# Minibinder mutations at the interface with Flavobacteriaceae Skp

The target is the molecular chaperone Skp from Flavobacteriaceae.

Target sequence: MKTFRKLLFTAFLALSVSFVSQAQEIAHINAQELVAQMPEYKTANDQLLKMRESFAKDYQQMVEEFQTKATKFQQEEQTAGDAVNQTRMQELQDLQNRVQQLELNADSELGKKQEELLKPVLEKATTAIQKVARAKGYKFVLDSTMGSGILMADGPDLMADVKKELGIN

Starting binder sequence: SELARALAELAKRDPKAGIIYAKLVIAIFKKRMAERRGGEEAEREVRRLEREIRRLFRRLLRRYLASQ

Nothing here comes from an assay: all structures and all effects on binding are model predictions.

## The middle of binder helix 2

The first mutant, K23L, replaces a binder lysine that only grazes target Q96. Placed in the parent sequence, here the starting binder, the mutation shifts predicted binding very unfavorably. The model cannot position this mutant reliably. So faint a contact does not explain the loss, although the lysine's charge may suit these polar surroundings.

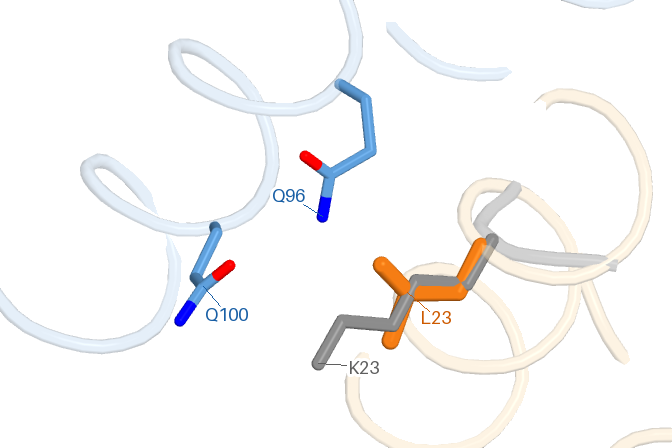
K23L laid onto the parent's pose near target Q96 and Q100, with the old side chain gray, the new one orange and target residues blue. Only one of the repeated predictions is pictured each time, with dashes for its possible hydrogen bonds; the discussion ignores those that don't recur across predictions.

I26V shortens a binder side chain that rests against target F66, L92, Q93 and Q96. Binding drops sharply, per the model, and no dependable arrangement of the complex emerges. Valine keeps the branching but has one carbon fewer, probably too little to fill the space beside F66 and L92.

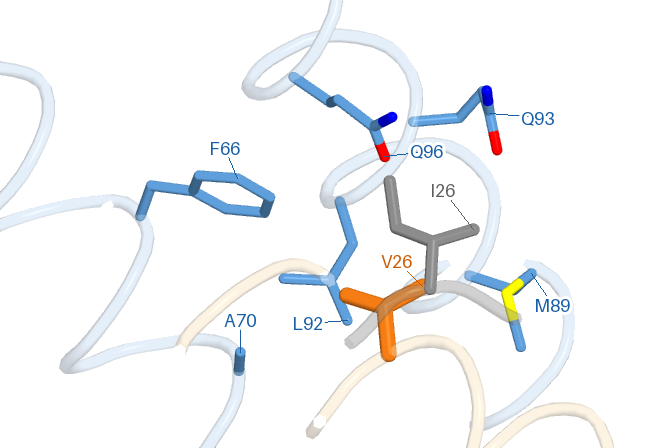
I26V among target F66, M89, L92, Q93 and Q96.

## The two ends of the interface

Farther along helix 2, M33Y puts an aromatic ring where binder M33 lies against target N85, Q86 and M89. The predicted interaction suffers, and the binder's placement becomes uncertain. A rigid ring may adapt to this surface less well than a flexible methionine.

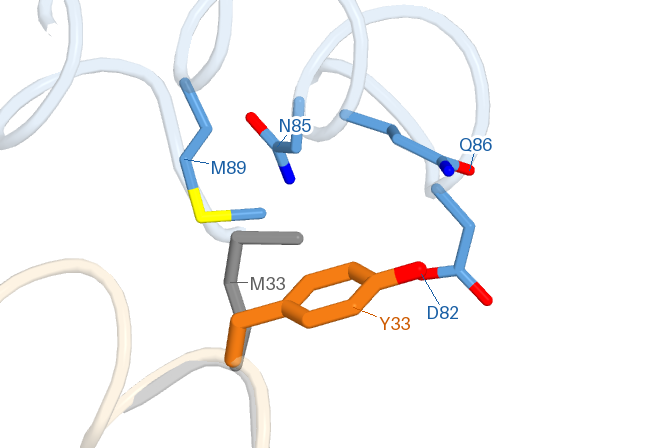
M33Y near target D82, N85, Q86 and M89.

At the start of helix 2, binder P15 contacts target Y59 and E103. For P15D, the model calls binding greatly weakened relative to the parent sequence and offers no trustworthy geometry. Aspartate would remove nonpolar surface from beside Y59 and bring a negative charge close to E103, both plausible penalties.

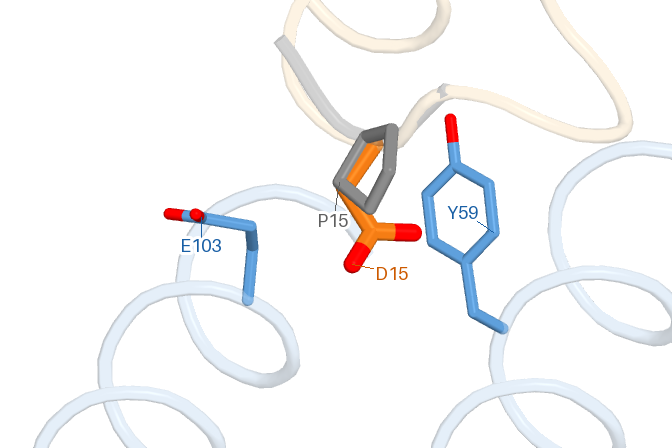
P15D laid onto the parent's pose beside target Y59 and E103.

In helix 1, binder A11 makes a backbone hydrogen bond to target Y59. The binder with A11N is predicted to underperform the parent sequence by a wide margin, and its contacts cannot be assigned with confidence. The polar amide may be poorly accommodated near the ring of Y59 and the nonpolar V63.

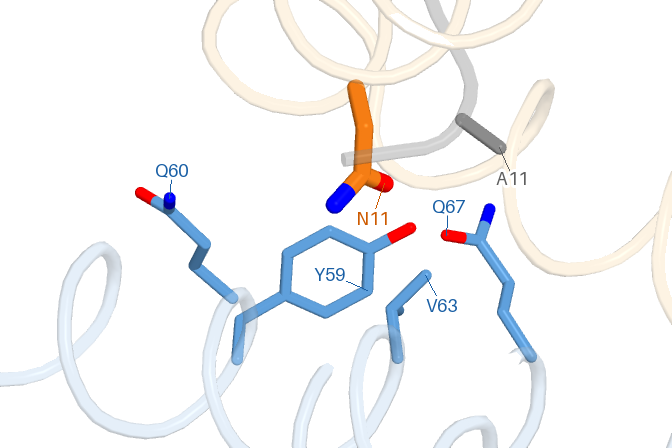
A11N laid onto the parent's pose near target Y59, Q60, V63 and Q67.

One turn earlier, binder A8 forms a backbone hydrogen bond to target Q67. The A8R mutant is assessed as binding far more weakly than the parent sequence in the model, which finds no settled position for it. A long, charged side chain may obstruct the close approach that this bond requires.

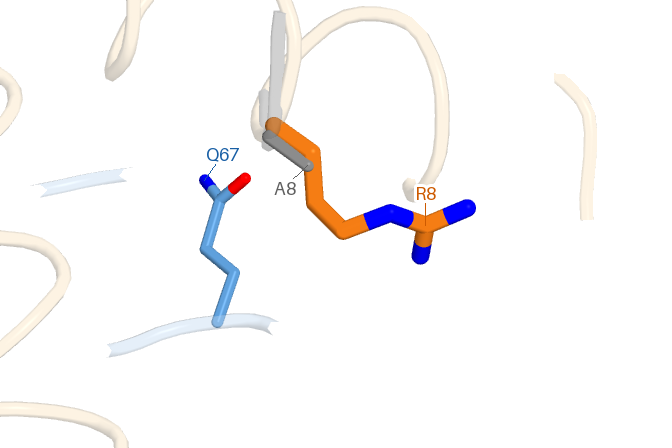
A8R laid onto the parent's pose beside target Q67.

M33Q substitutes an amide for the binder methionine that meets target N85, Q86 and M89. In the parent sequence, it produces a large unfavorable shift in computed binding and leaves the docking in doubt. Glutamine is similar in length, so the loss of nonpolar character is the likelier cause.

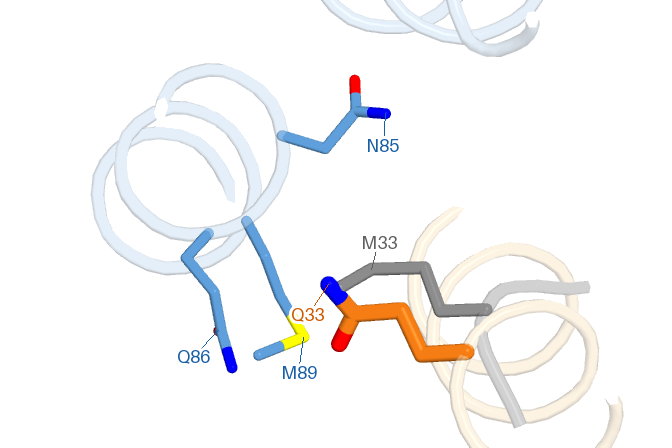
M33Q beside target N85, Q86 and M89.

M33K presents a positive charge to the same three target residues. Modelled binding drops, though less than with glutamine, and the complex is again poorly defined. Lysine's hydrocarbon stem may partly imitate methionine, but no replacement so far seems to reproduce its flexible, wholly nonpolar contact.

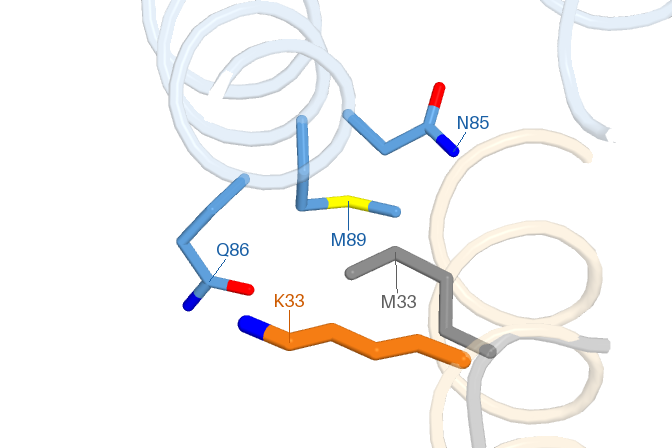
M33K laid onto the parent's pose beside target N85, Q86 and M89.

R36Y replaces a binder arginine that touches target Q78 and forms a salt bridge with E77. The interaction is predicted to suffer, with no reliable structure to inspect. Tyrosine cannot supply the positive charge that this acidic part of the target appears to favor.

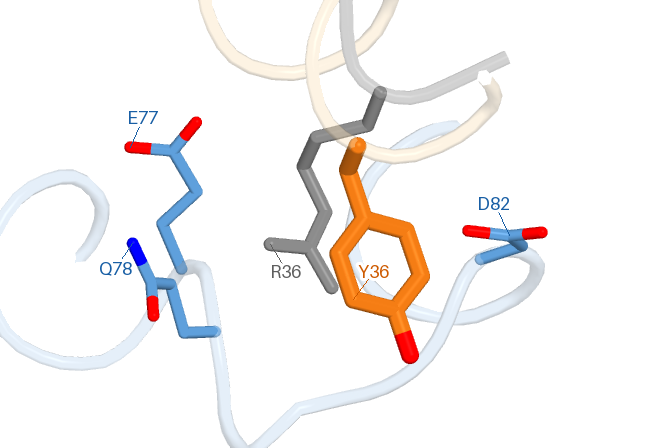
R36Y near target E77, Q78 and D82.

## Around target F66, M89 and Y59

V25F enlarges a binder residue whose only contact is target F66. The model calls binding improved, and this mutant becomes the parent sequence. F25 keeps F66 and also reaches A70, while binder F29 gains contacts with target N85 and R88. The ring probably covers nonpolar surface that valine leaves open.

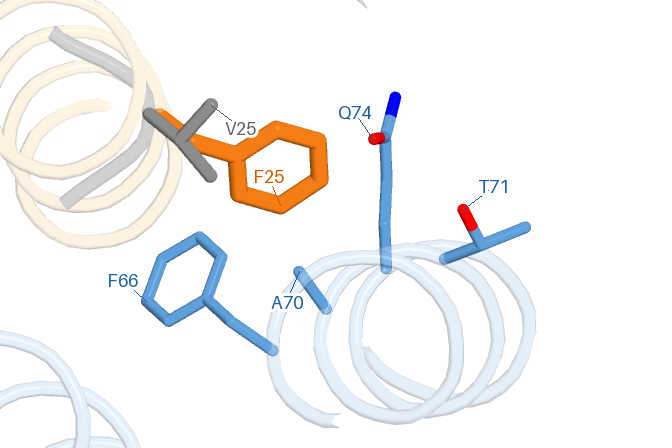
V25F with target F66, A70, T71 and Q74.

M33Q returns, now on the V25F background, where binder M33 still meets target N85, Q86 and M89. This mutant is predicted to fall far short of the parent sequence. Q33 holds no consistent contact with the target, binder F29 loses target R88, and the salt bridge from binder R36 to target E77 disappears. The methionine therefore seems to steady this whole end of the interface.

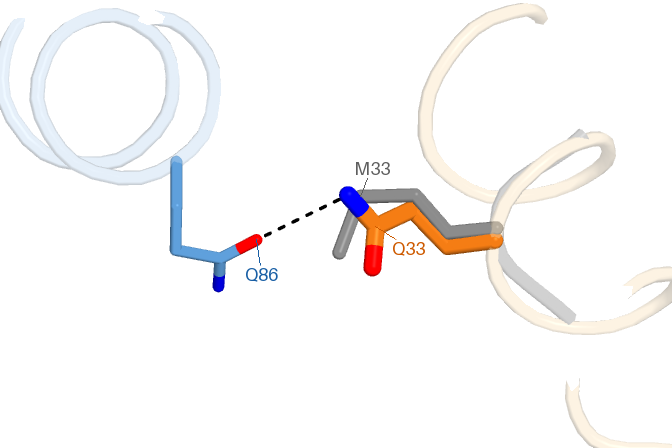
M33Q near target Q86, with the parent binder laid onto the new pose.

P15I puts a branched hydrocarbon in place of the binder proline next to target Y59 and E103. Its computed binding is stronger than that of the parent sequence, and it is carried forward with V25F. I15 keeps both partners; elsewhere, binder F25 gains target L92 and binder K12 loses target E64. Taken with the aspartate result, this suggests that the site prefers nonpolar bulk, although the local contacts alone do not account for the gain.

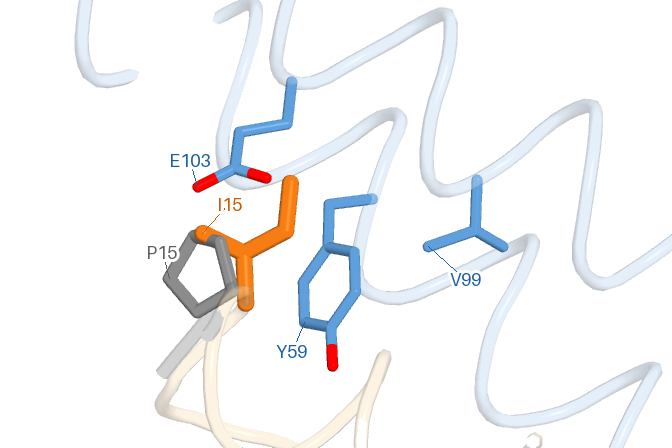
P15I with target Y59, V99 and E103.

## Facing target Q96 and E77

In the current parent sequence, binder K23 lies against target Q96. Introducing K23M shifts predicted binding strongly for the worse. Methionine only brushes Q96. Both leucine and methionine remove the charged amine, which suggests that lysine's polarity matters, though no salt bridge or hydrogen bond is seen to confirm this.

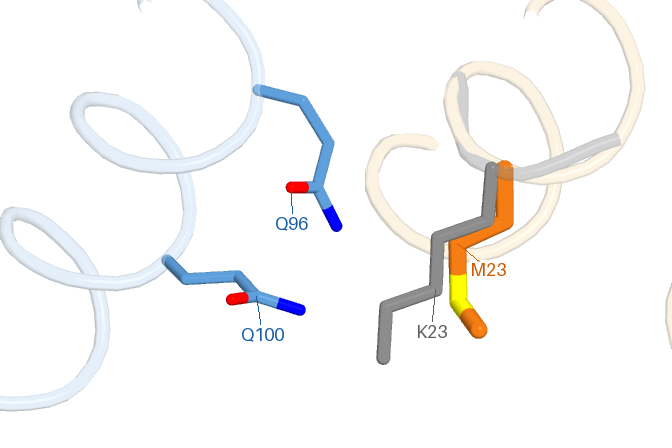
K23M near target Q96 and Q100.

F29H changes the binder ring that contacts target E77, N85 and M89. Binding falls steeply, per the model, and the binder has no well-supported position. Histidine is flat but smaller and more polar, and is probably a poorer partner for M89.

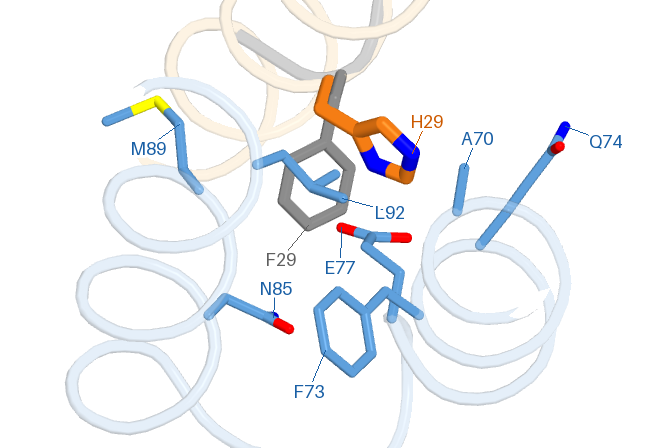
F29H laid onto the parent's pose among target F73, Q74, E77, N85, M89 and L92.

F29M offers a flexible nonpolar chain to the same target residues, E77, N85 and M89. The predicted interaction suffers, but less severely. M29 keeps E77 and M89 and exchanges N85 for Q74, while binder K30 loses its contact with target M89. Methionine apparently replaces only part of the ring's broad surface.

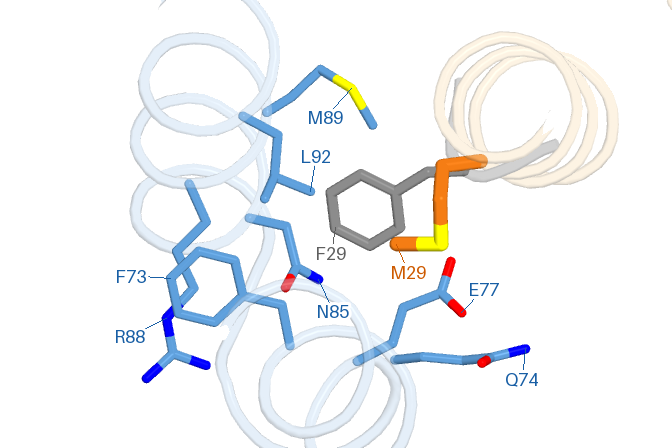
F29M among target F73, Q74, E77, N85, R88 and M89.

## Along target Y59 to M89

A11L adds nonpolar bulk at the binder position whose backbone bonds to target Y59. The model calls binding essentially unchanged, and the parent sequence keeps its alanine. The bond to Y59 persists and binder I19 gains target V99, but binder A8, K12 and Y21 all lose target Q67. These changes may offset one another. Since leucine is tolerated, asparagine's penalty more likely reflects polarity than size.

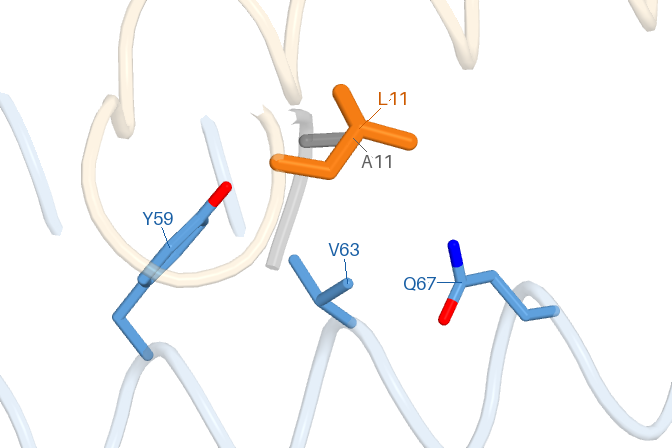
A11L with target Y59, V63 and Q67.

F29I sets a branched aliphatic residue where the binder's phenylalanine meets target E77, N85 and M89. The mutant is expected to underperform the parent sequence badly, and the model does not settle on a binding mode. Together, the three replacements suggest that this position needs a large, flat, nonpolar side chain, with neither a ring nor hydrophobicity sufficient alone.

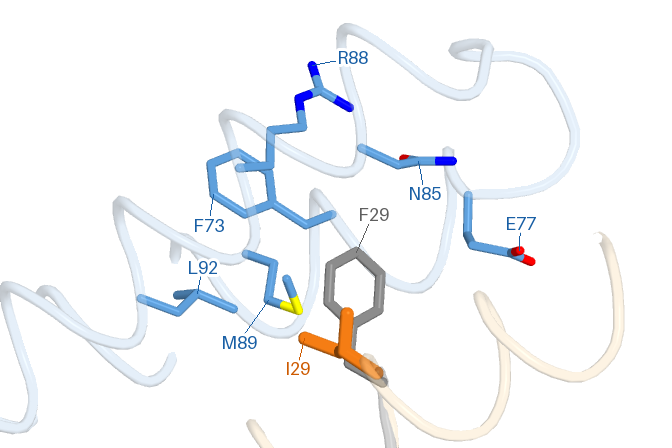
F29I laid onto the parent's pose among target F73, E77, N85, M89 and L92.

A22M lengthens a small binder residue that touches target F66 and Q96. Its predicted binding is stronger than that of the parent sequence, and the mutation is retained. M22 keeps both contacts and extends to V63 and V99, probably filling a nonpolar hollow that alanine leaves vacant. Binder K12 gains a backbone hydrogen bond to target Q60, binder I15 reaches target V99, and binder K16 adds a salt bridge to target D107. The backbone bond from binder D14 to target Y59 is lost.

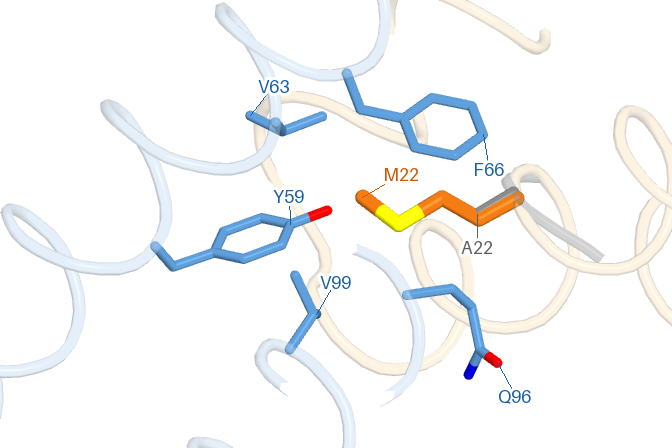
A22M among target Y59, V63, F66, Q96 and V99.

## What the predictions favor at this site

The best design is P15I+A22M+V25F. Its predicted binding is far better than that of the starting binder, and its interface is modelled with confidence.

Final binder sequence: SELARALAELAKRDIKAGIIYMKLFIAIFKKRMAERRGGEEAEREVRRLEREIRRLFRRLLRRYLASQ

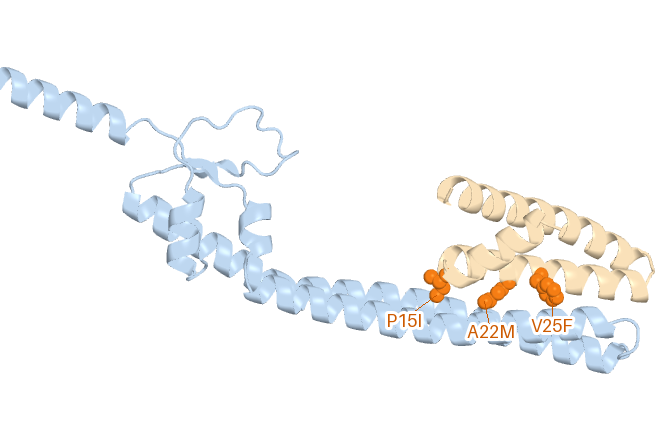
The whole final complex, with the target pale blue, the binder pale orange and the side chains of P15I+A22M+V25F as orange spheres.

The predictions favor a run of substantial nonpolar side chains along binder helix 2. I15 covers target Y59, V99 and L102, while M22, F25 and I26 gather around target F66 and between them reach V63, A70, L92 and V99. Closer to target M89, the model prefers phenylalanine at binder position 29 and methionine at 33 over every alternative tried.

Positive charges flank this core. Binder K16 pairs with target E103 and D107, R32 with E77, and R36 with E77 and D82; of these, only R36 is tested by mutation. Binder K23 is also favored despite its modest contact with target Q96. In helix 1, alanines at 8 and 11 are compatible with backbone hydrogen bonds to target Q67 and Y59, and leucine at 11 brings no predicted gain.

The changes to avoid, according to the model, are shortening binder I26, replacing F29 or M33, removing the charge at 23 or 36, and introducing arginine at 8, asparagine at 11 or aspartate at 15. Added nonpolar bulk is favored where a small residue faces uncovered hydrophobic surface on the target, as at binder positions 15, 22 and 25.